The target is a DUF222 domain-containing protein: MSLVELIAQADERGLAASGLACLDRCLPLLGGDDEVLRPLWAGLADGSDVGDWGVHIAQVRDKLGEVGAVESAGDEAALLARRMLAAAPAERSAAEVRVWADACSVAALHIHRLLDPLAGRASSVDARREGRTEGMSPLVAAELRRQITVLELLAGHGAGGVRRALEVSTEGRRVLRAVVSRRSRQRS

The starting nanobody, numbered sequentially like the target: EVQLVESGGGLVQPGRSLTLSCAASGFTSGEKPDGWYRQAPGKQRELVAAIVIKFKSYADSVKGRFTISRDNAKNSIYLQMNSLRPEDTALYYCAAILMSRAFHTYWGQGTQVTVSS

Computed backbone of the complex, before any changes:
């Protein structure tokens, strides 16, 4: 089943987890504490915290906005990560979360393509999301796999899949942090 | 429908200041303009300044001289351009890159800034 099909079939919790996971893996581009998204993950696991989602999103924006520094305007990957956070809905309704999760999926794949030294410019994020996966660069392939895994965990286990989805996202965040750190040393 | 309208461009002498404004309409809740770009004759369009949440970013060539700001009540962004130089001469565009619309970039028609003696 393609990523597009998995997103189309996902319920509100699966979509929220997918968007949150994409944002979490991209935290190295936003700065701040690796644990900043933990209250959002806890709310997904609890099942009764739907109303607190918007409060926690606002808190994340405040925390990460306070540590953000003025950076070069040419850092497209960081701008995409900031837009993922900015676009997070105030309510965890199925309709709003679907729009956000779909956009986060696209953005996260673009970010991984931009940061992958082996990615070609002709590489299509849309093609990958539709199931055309031959010749993917390593970072894009890993990100696609992680997005699929998170959606499958939530489809198969509901709230019970949230802890494992967090673990998958923690792994991806560590990978991207290494890439971002290496890239910063090369540019200096 | 999404519309972005720039204003405030003009002909000015080096060292002078201009303020560019961008008014946005047709946006839904949470959709906002977030950047200023410019294109000089014969060059590619380049990002000049961006504002996303509280994050501000500037091209190296304008740091310390230009300031981006936002007025959420008016759904508008501004570019304060101080100490203008001839190399700042360009058509300046307001932009919105909307995640909710598959990261489609919406552009205004542009406002000309010309810095010349």
């Amino acid at each position: 089943m393609s990523l597009v099909e998995l997103i189309a079939q996902a319920d509100e919790r699966g979509l929220a987890a997918s968007g949150l996971a994409c944002l979490d893996r991209c935290l190295p581009l936003l700065g701040g504490d690796d644990e900043v998204l933990r209250p959002l993950w806890a709310g997904l696991a609890d099942g009764s915290d739907v109303g607190d989602w918007g409060v926690h999103i606002a808190q994340v924006r405040d925390k990460l906005g306070e540590v953000g520094a003025v950076e070069s305007a040419g850092d497209e990957a960081a701008l995409l990560a900031r837009r993922m956070l900015a676009a997070a809905p105030a309510e965890r309704s199925a309709a709003e979360v679907r729009v956000w999760a779909d956009a986060c999926s696209v953005a996260a794949l673009h970010i991984h393509r931009l940061l992958d030294p082996l990615a070609g410019r002709a590489s299509s994020v849309d093609a990958r999301r539709e199931g055309r996966t031959e010749g993917m660069s390593p970072l894009v392939a890993a990100e696609l796999r992680r997005q699929i895994t998170v959606l499958e965990l939530l489809a198969g286990h509901g709230a019970g899949g949230v802890r494992r989805a967090l673990e998958v996202s923690t792994e991806g965040r560590r990978v991207l942090r290494a890439v971002v750190s290496r890239r910063s040393r090369q540019r200096s | 429908e999404v519309q972005l309208v720039e204003s405030g461009g003009g002909l000015v002498q080096p060292g002078r200041s201009l303020t560019l404004s961008c008014a946005a309409s047709g946006f839904t809740s949470g959709e906002k303009p977030d950047g200023w770009y410019r294109q000089a004759p014969g060059k590619q369009r380049e990002l000049v300044a961006a504002i996303v949440i509280k994050f501000k970013s500037y091209a190296d060539s304008v740091k310390g001289r230009f300031t981006i700001s936002r007025d959420n009540a008016k759904n508008s962004i501004y570019l304060q351009m101080n100490s203008l130089r001839p190399e700042d001469t360009a058509l300046y565009y307001c932009a919105a890159i909307l995640m909710s619309r598959a990261f489609h970039t919406y552009w205004g028609q542009g406002t000309q800034v010309t810095v010349s003696s």

Every structure and every verdict on binding here comes from prediction, not measurement.

Problem: How does the starting nanobody fare with p.Ser57Leu + p.Tyr58Gln, both in its CDR2 loop?

Solution: It takes a large predicted loss, so the start remains the running best. Ser57 hydrogen-bonds to target Arg82, while Tyr58 rests on target Val70 and pairs its backbone with target Glu71 and Ala73. Losing the serine hydroxyl or the aromatic ring could loosen this stretch, but the variant cannot be placed reliably enough to tell.

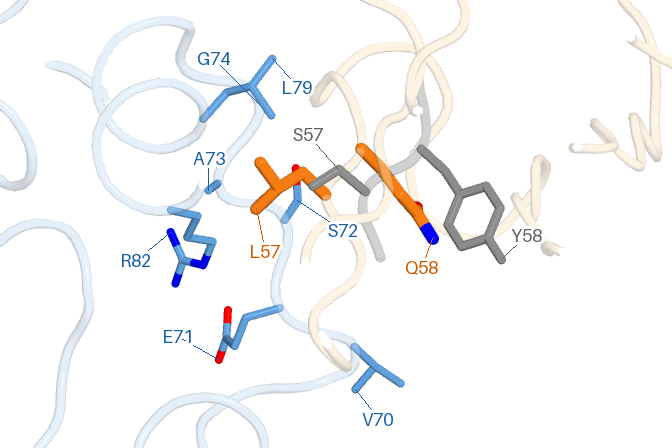
The edits p.Ser57Leu + p.Tyr58Gln, with old side chains gray, new ones orange and target residues, including Val70, Glu71, Ala73 and Arg82, blue. Each close-up shows one of several predicted models, with close polar atoms joined by dashes; only those that persist from model to model count as bonds in the text.

Problem: What comes of p.Val52Ile + p.Ile97Leu, in CDR2 and CDR3 respectively?

Solution: The pair scores above the start and becomes the running best. Ile52 keeps valine's contacts with target Arg82 and Arg83 and, being one carbon larger, also reaches target Leu79. Leu97 lies against target Arg83 as isoleucine does. The added hydrophobic contact may help, though this round does not separate the edits.

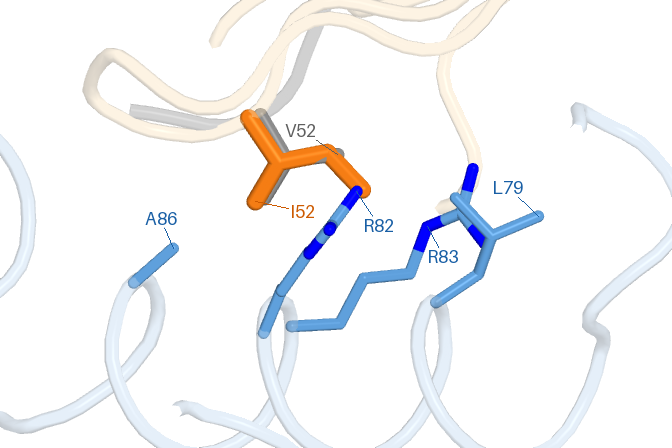
The edit p.Val52Ile beside target Leu79, Arg82 and Arg83.

Problem: What if two CDR2 lysines are replaced, through p.Lys54Thr + p.Lys56Tyr?

Solution: The result falls far below the running best. Lys54 forms a salt bridge with target Asp62 and leans on target Gly65, whereas the short, neutral threonine only grazes target Arg61 and Gly65. Binder position 56 keeps its backbone hydrogen bond to target Glu71, making the lost charge pair the likelier cause.

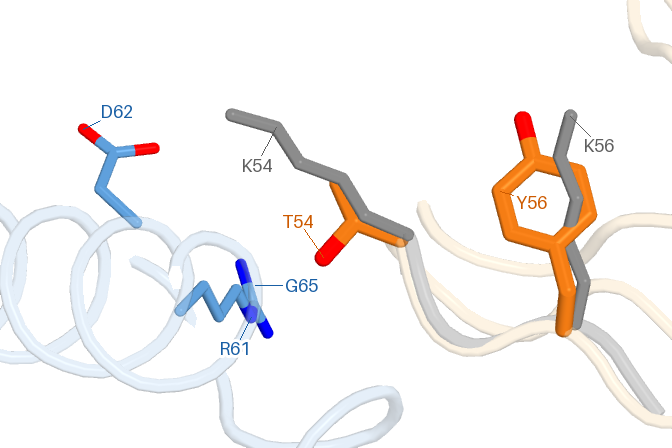
The edits p.Lys54Thr + p.Lys56Tyr with target Arg61, Asp62 and Gly65.

Problem: Where does p.Asp34Ile + p.Phe103Leu, spanning CDR1 and CDR3, leave the design?

Solution: The predicted loss is large. In the running best, Asp34 makes a salt bridge with target Arg83, and Phe103 covers target Ala103, Val106 and Ala107. Isoleucine cannot pair with a charge, and leucine offers less surface than a ring. Either could matter, and no trustworthy pose emerges to distinguish them.

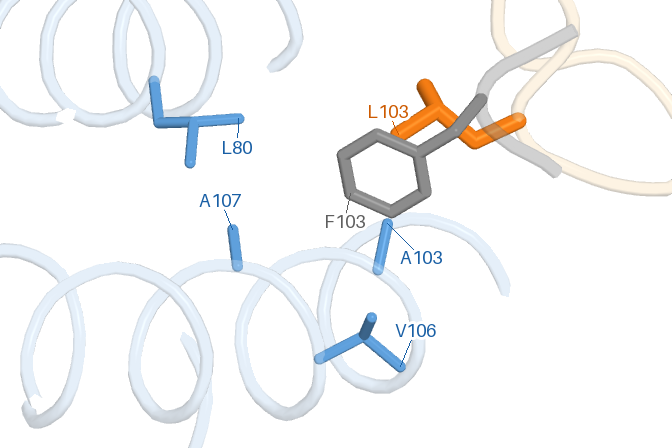
The edit p.Phe103Leu, laid onto the earlier pose, near target Leu80, Ala103, Val106 and Ala107.

Problem: How does p.Ile53Asn in CDR2 combine with p.Met99Val in CDR3?

Solution: Together they score below the running best. Ile53 sits against target Arg61, Leu85 and Ala86, but asparagine merely brushes Arg61 and Ala86. Met99 spans target Arg83, Met84, Ala87 and Ala103, of which the shorter valine retains only Ala87. The binder shifts and loses its salt bridge to target Asp62, and new contacts, such as framework Leu47 with target Leu79, apparently fail to compensate.

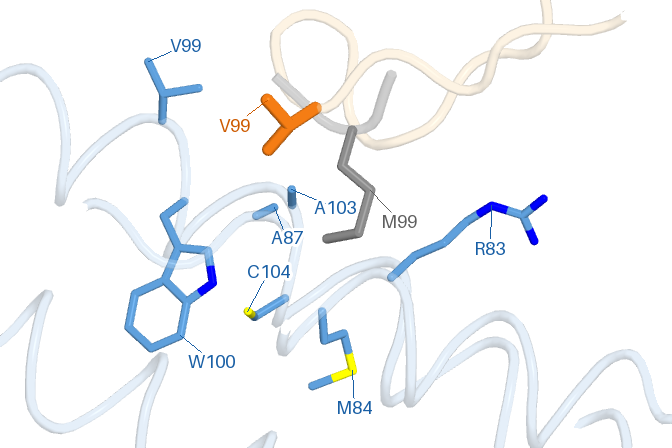
The edit p.Met99Val among target Arg83, Met84, Ala87 and Ala103.

Problem: What happens in CDR2 with p.Ile52Met + p.Phe55Tyr?

Solution: A large predicted loss follows, and the binder's placement becomes uncertain. Ile52 ordinarily meets target Leu79, Arg82 and Arg83, and Phe55 nestles against target Leu30, Leu64 and Arg82. A longer chain at 52 might crowd the helix, or the tyrosine hydroxyl might lack a partner among the leucines.

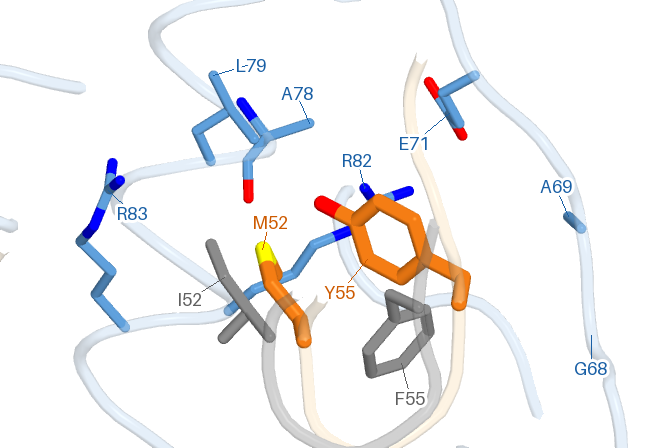
The edits p.Ile52Met + p.Phe55Tyr, laid onto the earlier pose, with target Gly68, Leu79, Arg82 and Arg83.

Problem: Which way does p.Lys54His + p.Met99Gln move the prediction?

Solution: It drops below the running best. His54 still touches target Gly65 but, shorter and mostly uncharged, makes no salt bridge with target Asp62. Gln99 keeps target Ala87 while trading target Arg83, Met84 and Ala103 for Val99 and Trp100. Binder Phe103 picks up target Arg83 and Met84 but leaves Val106. A polar amide may suit this largely nonpolar patch less well than methionine.

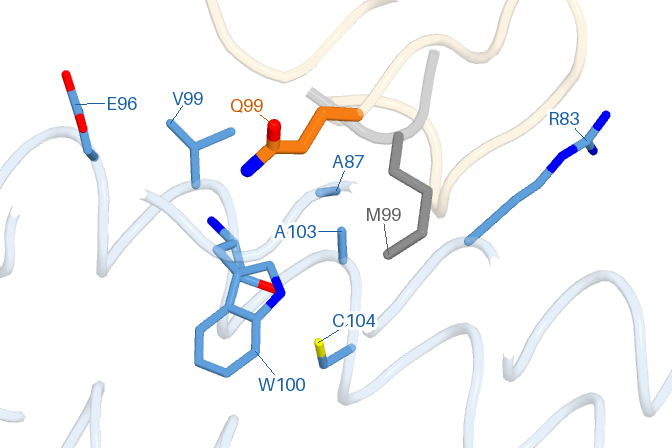
The edit p.Met99Gln near target Arg83, Ala87, Val99 and Trp100.

Problem: What is the effect of p.Ile52Gly + p.Phe55Asn?

Solution: The variant scores far below the running best. Glycine removes the side chain that meets target Leu79, Arg82 and Arg83, and asparagine replaces the ring beside target Leu30 and Leu64 with a small polar group. Lost hydrophobic packing is a reasonable inference, although there is no dependable model of the new complex.

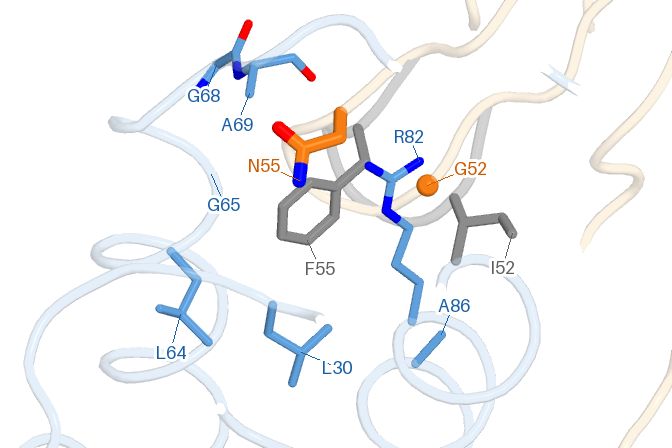
The edits p.Ile52Gly + p.Phe55Asn, laid onto the earlier pose, with target Leu30, Leu64 and Arg82.

Problem: How does p.Phe55Leu + p.Leu97Gln compare with the running best?

Solution: It is a large predicted loss. Leu55 keeps target Arg82 and finds Val67, but gives up target Leu30 and Leu64. Gln97 stays against target Arg83 and adds a hydrogen bond to it, while binder Lys54 loses its salt bridge. A new hydrogen bond need not be a net benefit, since the amide must shed water to form it.

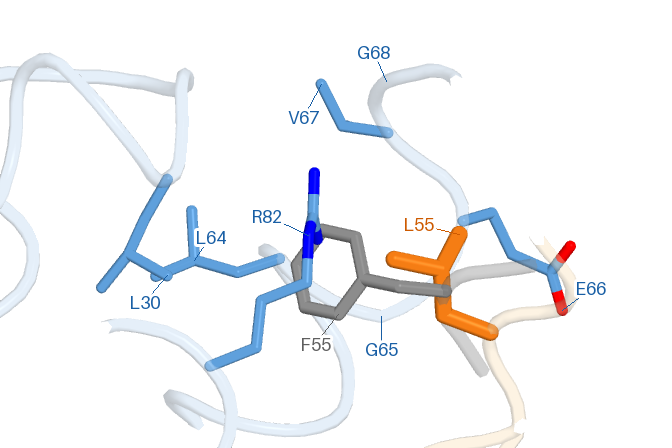
The edit p.Phe55Leu with target Leu30, Leu64, Val67 and Arg82.

Problem: Suppose CDR2 takes p.Ile53Asp + p.Ala59Trp. What follows?

Solution: The design scores below the running best. Asp53 loses target Leu85 and only skims target Arg61 and Ala86. Trp59 reaches target Gly74, whereas alanine hardly meets target Ala73. Nearby, binder Phe55 parts from target Leu64 and binder Tyr58 from target Val70, so the cost may be spread along the loop.

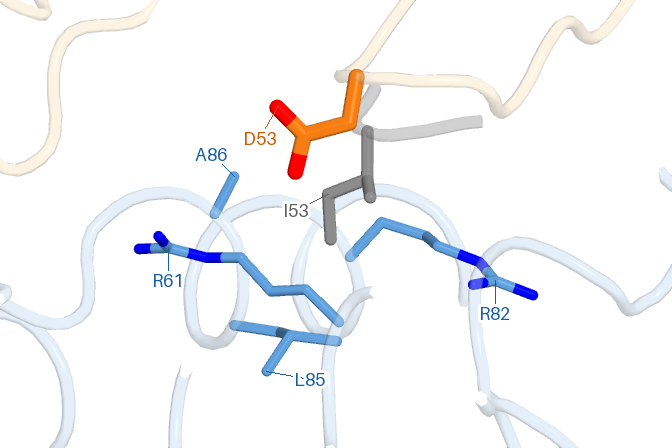
The edit p.Ile53Asp facing target Arg61, Leu85 and Ala86.

Problem: What does p.Ile52Asp + p.Ser57Leu do?

Solution: It brings a large predicted loss, with no convincing bound arrangement. Aspartate might seem a match for target Arg82 and Arg83, but Ile52 offers them and target Leu79 nonpolar surface, which a carboxylate replaces poorly. Ser57 touches target Ala73 and hydrogen-bonds to target Arg82, and leucine has no hydroxyl to offer. Either edit could be responsible.

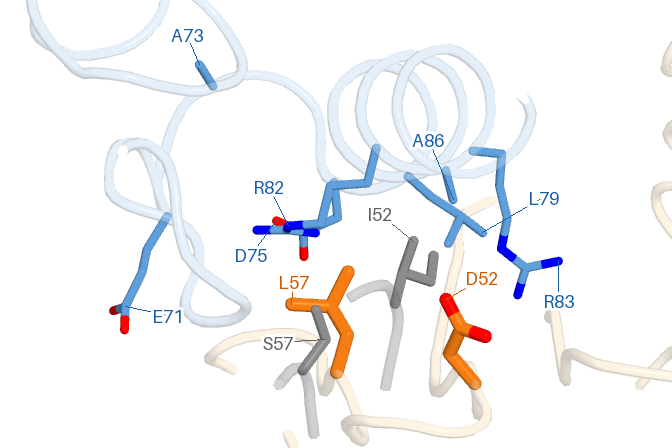
The edits p.Ile52Asp + p.Ser57Leu near target Ala73, Leu79, Arg82 and Arg83.

Problem: How do the neighbouring edits p.Lys54Thr + p.Phe55Ile fare?

Solution: They land far below the running best. Thr54 forfeits the salt bridge to target Asp62 and scarcely reaches target Gly65. Ile55 contacts target Gly65 and Arg82 but misses Leu30 and Leu64, and binder Met99 loses target Ala87. As in earlier rounds, the lysine's charge and the ring's reach appear hard to replace.

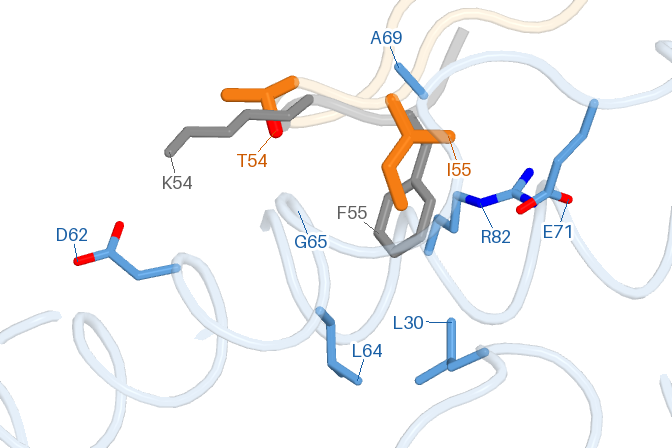
The edits p.Lys54Thr + p.Phe55Ile with target Leu30, Asp62, Leu64, Gly65 and Arg82.

Problem: What should we expect from p.Ile53Glu + p.Phe103Ile?

Solution: The prediction is about level, and the running best stays. Glu53 retains only target Ala86, while Ile103 holds target Val106 and Ala107 without Ala103. New contacts from binder Ala50 to target Leu79 and binder Leu97 to target Leu80 may offset these and other losses in CDR2. Neither original side chain looks indispensable.

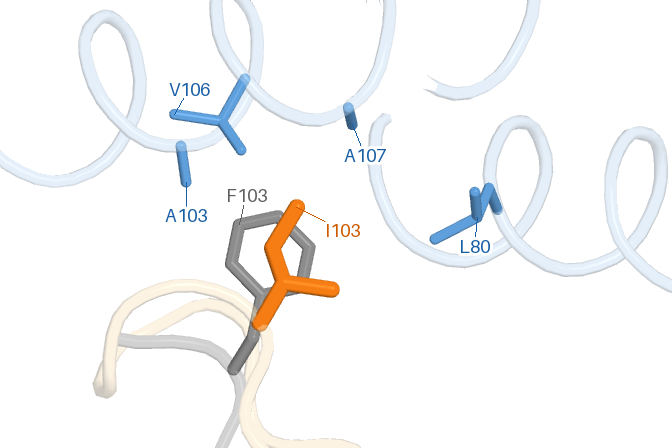
The edit p.Phe103Ile beside target Leu80, Ala103, Val106 and Ala107.

Problem: And what of p.Ser57Ile + p.Phe103Leu?

Solution: This round gives a large predicted loss. Ile57 touches target Leu79 but lacks the hydrogen bond to target Arg82, and binder Tyr58 loses its backbone pairing with target Glu71 and Ala73. Leu103 keeps target Val106 and Ala107, just as the tolerated isoleucine does, so suspicion falls mainly on position 57.

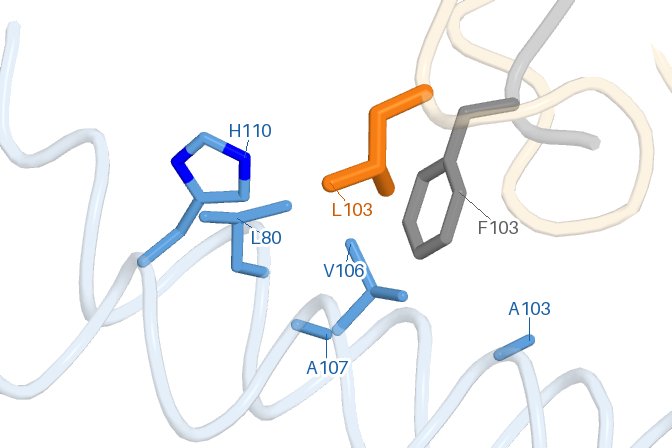
The edit p.Phe103Leu beside target Ala103, Val106, Ala107 and His110.

Problem: How does the design respond to p.Leu97Ile + p.Ser100Thr, both in CDR3?

Solution: It makes a predicted gain and becomes the running best. Position 97, isoleucine again, still lies against target Arg83. Ser100 makes only glancing contact with target Val99, whereas threonine settles against it. The extra methyl group is a plausible reason, though neither edit is tested alone.

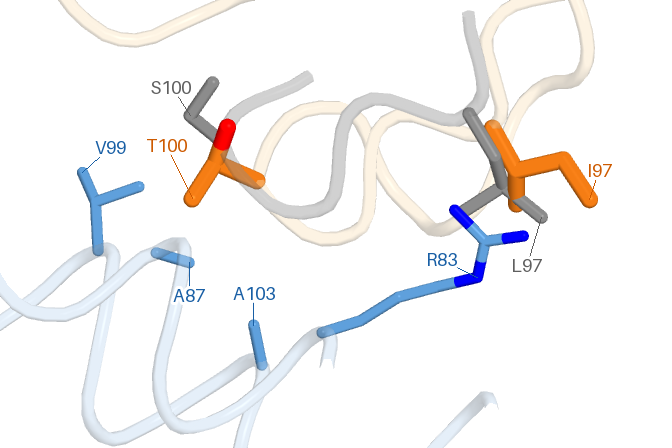
The edits p.Leu97Ile + p.Ser100Thr with target Arg83 and Val99.

Problem: From there, where does p.Ile53Asn + p.Thr100Gly lead?

Solution: The variant scores far below the running best. Asn53 loses target Leu85 and keeps only faint contact with Arg61 and Ala86, while Gly100 just grazes target Val99 and Ala103. Binder Lys54 also loses its salt bridge, and binder Phe55 leaves target Leu64. Reduced packing in both loops, perhaps with added flexibility from glycine, may unsettle the wider interface.

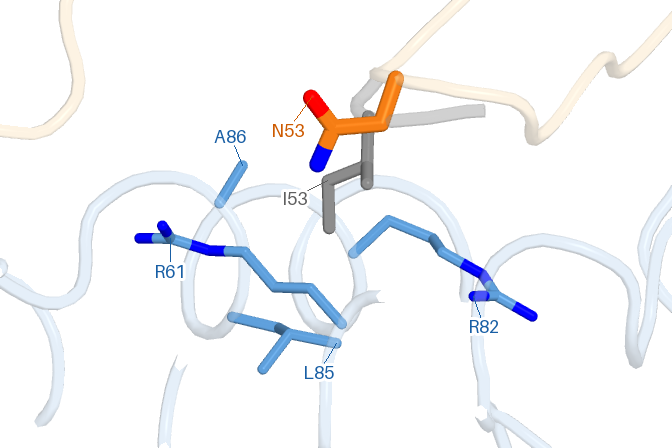
The edit p.Ile53Asn facing target Arg61, Leu85 and Ala86.

Problem: What if two rings are exchanged for aliphatic side chains, through p.Phe55Val + p.Phe103Leu?

Solution: The outcome is a predicted loss. Val55 keeps target Arg82 but trades target Leu64 for Gly65 and the loop residues Ala69 and Glu71. Leu103 gives up target Leu80 and Ala103. Binder Lys56 gains a backbone hydrogen bond to target Ala69 as the Lys54 salt bridge breaks, suggesting that extra loop contacts do not repay those lost on the helices.

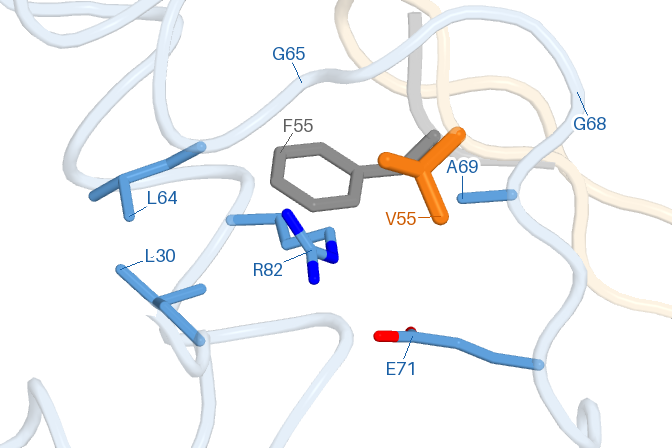
The edit p.Phe55Val among target Leu64, Gly65, Ala69, Glu71 and Arg82.

Problem: How does p.Ile52Val + p.Ile97Leu compare?

Solution: It roughly ties with the running best, which is kept. Either residue at binder position 52 meets target Arg82 and Arg83, and either at 97 meets target Arg83. The tie cautions against crediting the earlier gain to Ile52 alone, especially as it no longer reaches target Leu79 in the running best.

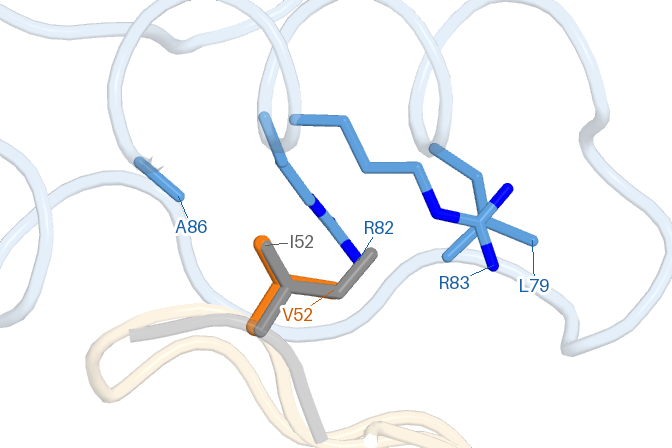
The edit p.Ile52Val beside target Leu79, Arg82 and Arg83.

The best design overall carries p.Val52Ile + p.Ser100Thr, scores far above the start and has a confidently predicted interface: EVQLVESGGGLVQPGRSLTLSCAASGFTSGEKPDGWYRQAPGKQRELVAAIIIKFKSYADSVKGRFTISRDNAKNSIYLQMNSLRPEDTALYYCAAILMTRAFHTYWGQGTQVTVSS

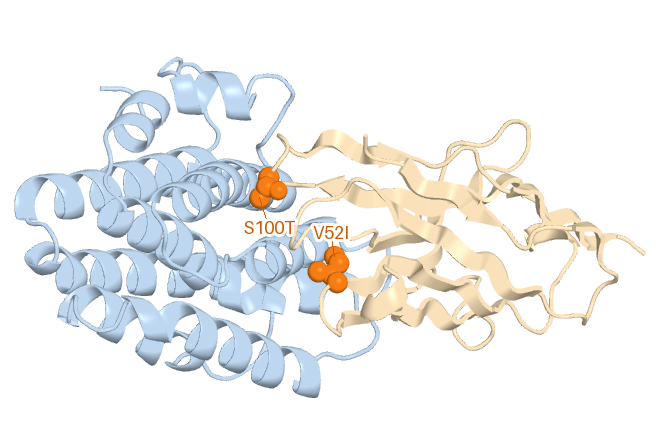
The whole final complex, with the target pale blue, the binder pale orange and the changed side chains, Ile52 and Thr100, as orange spheres.

For this target, the predictions favor a binder with salt bridges from Asp34 to target Arg83 and from Lys54 to target Asp62. In CDR2 they favor Phe55 against target Leu64 and Arg82, a small hydrogen-bonding Ser57 beside that arginine, and Tyr58 with its backbone paired to target Glu71 and Ala73. Branched hydrophobic side chains suit binder positions 52 and 97, with some latitude in shape.

In CDR3 the predictions prefer a long, nonpolar Met99 across target Met84 and Ala87, Thr100 against target Val99, and a hydrophobic residue at 103 over target Val106 and Ala107. Binder Ile53 and Phe103 serve well, although glutamate and isoleucine together score about the same there.

Because the edits come in pairs, the warnings are inferences. The predictions disfavor designs that remove either salt bridge, replace Phe55 or Met99, put a bulky aliphatic residue at 57, or place glycine, aspartate or methionine at 52.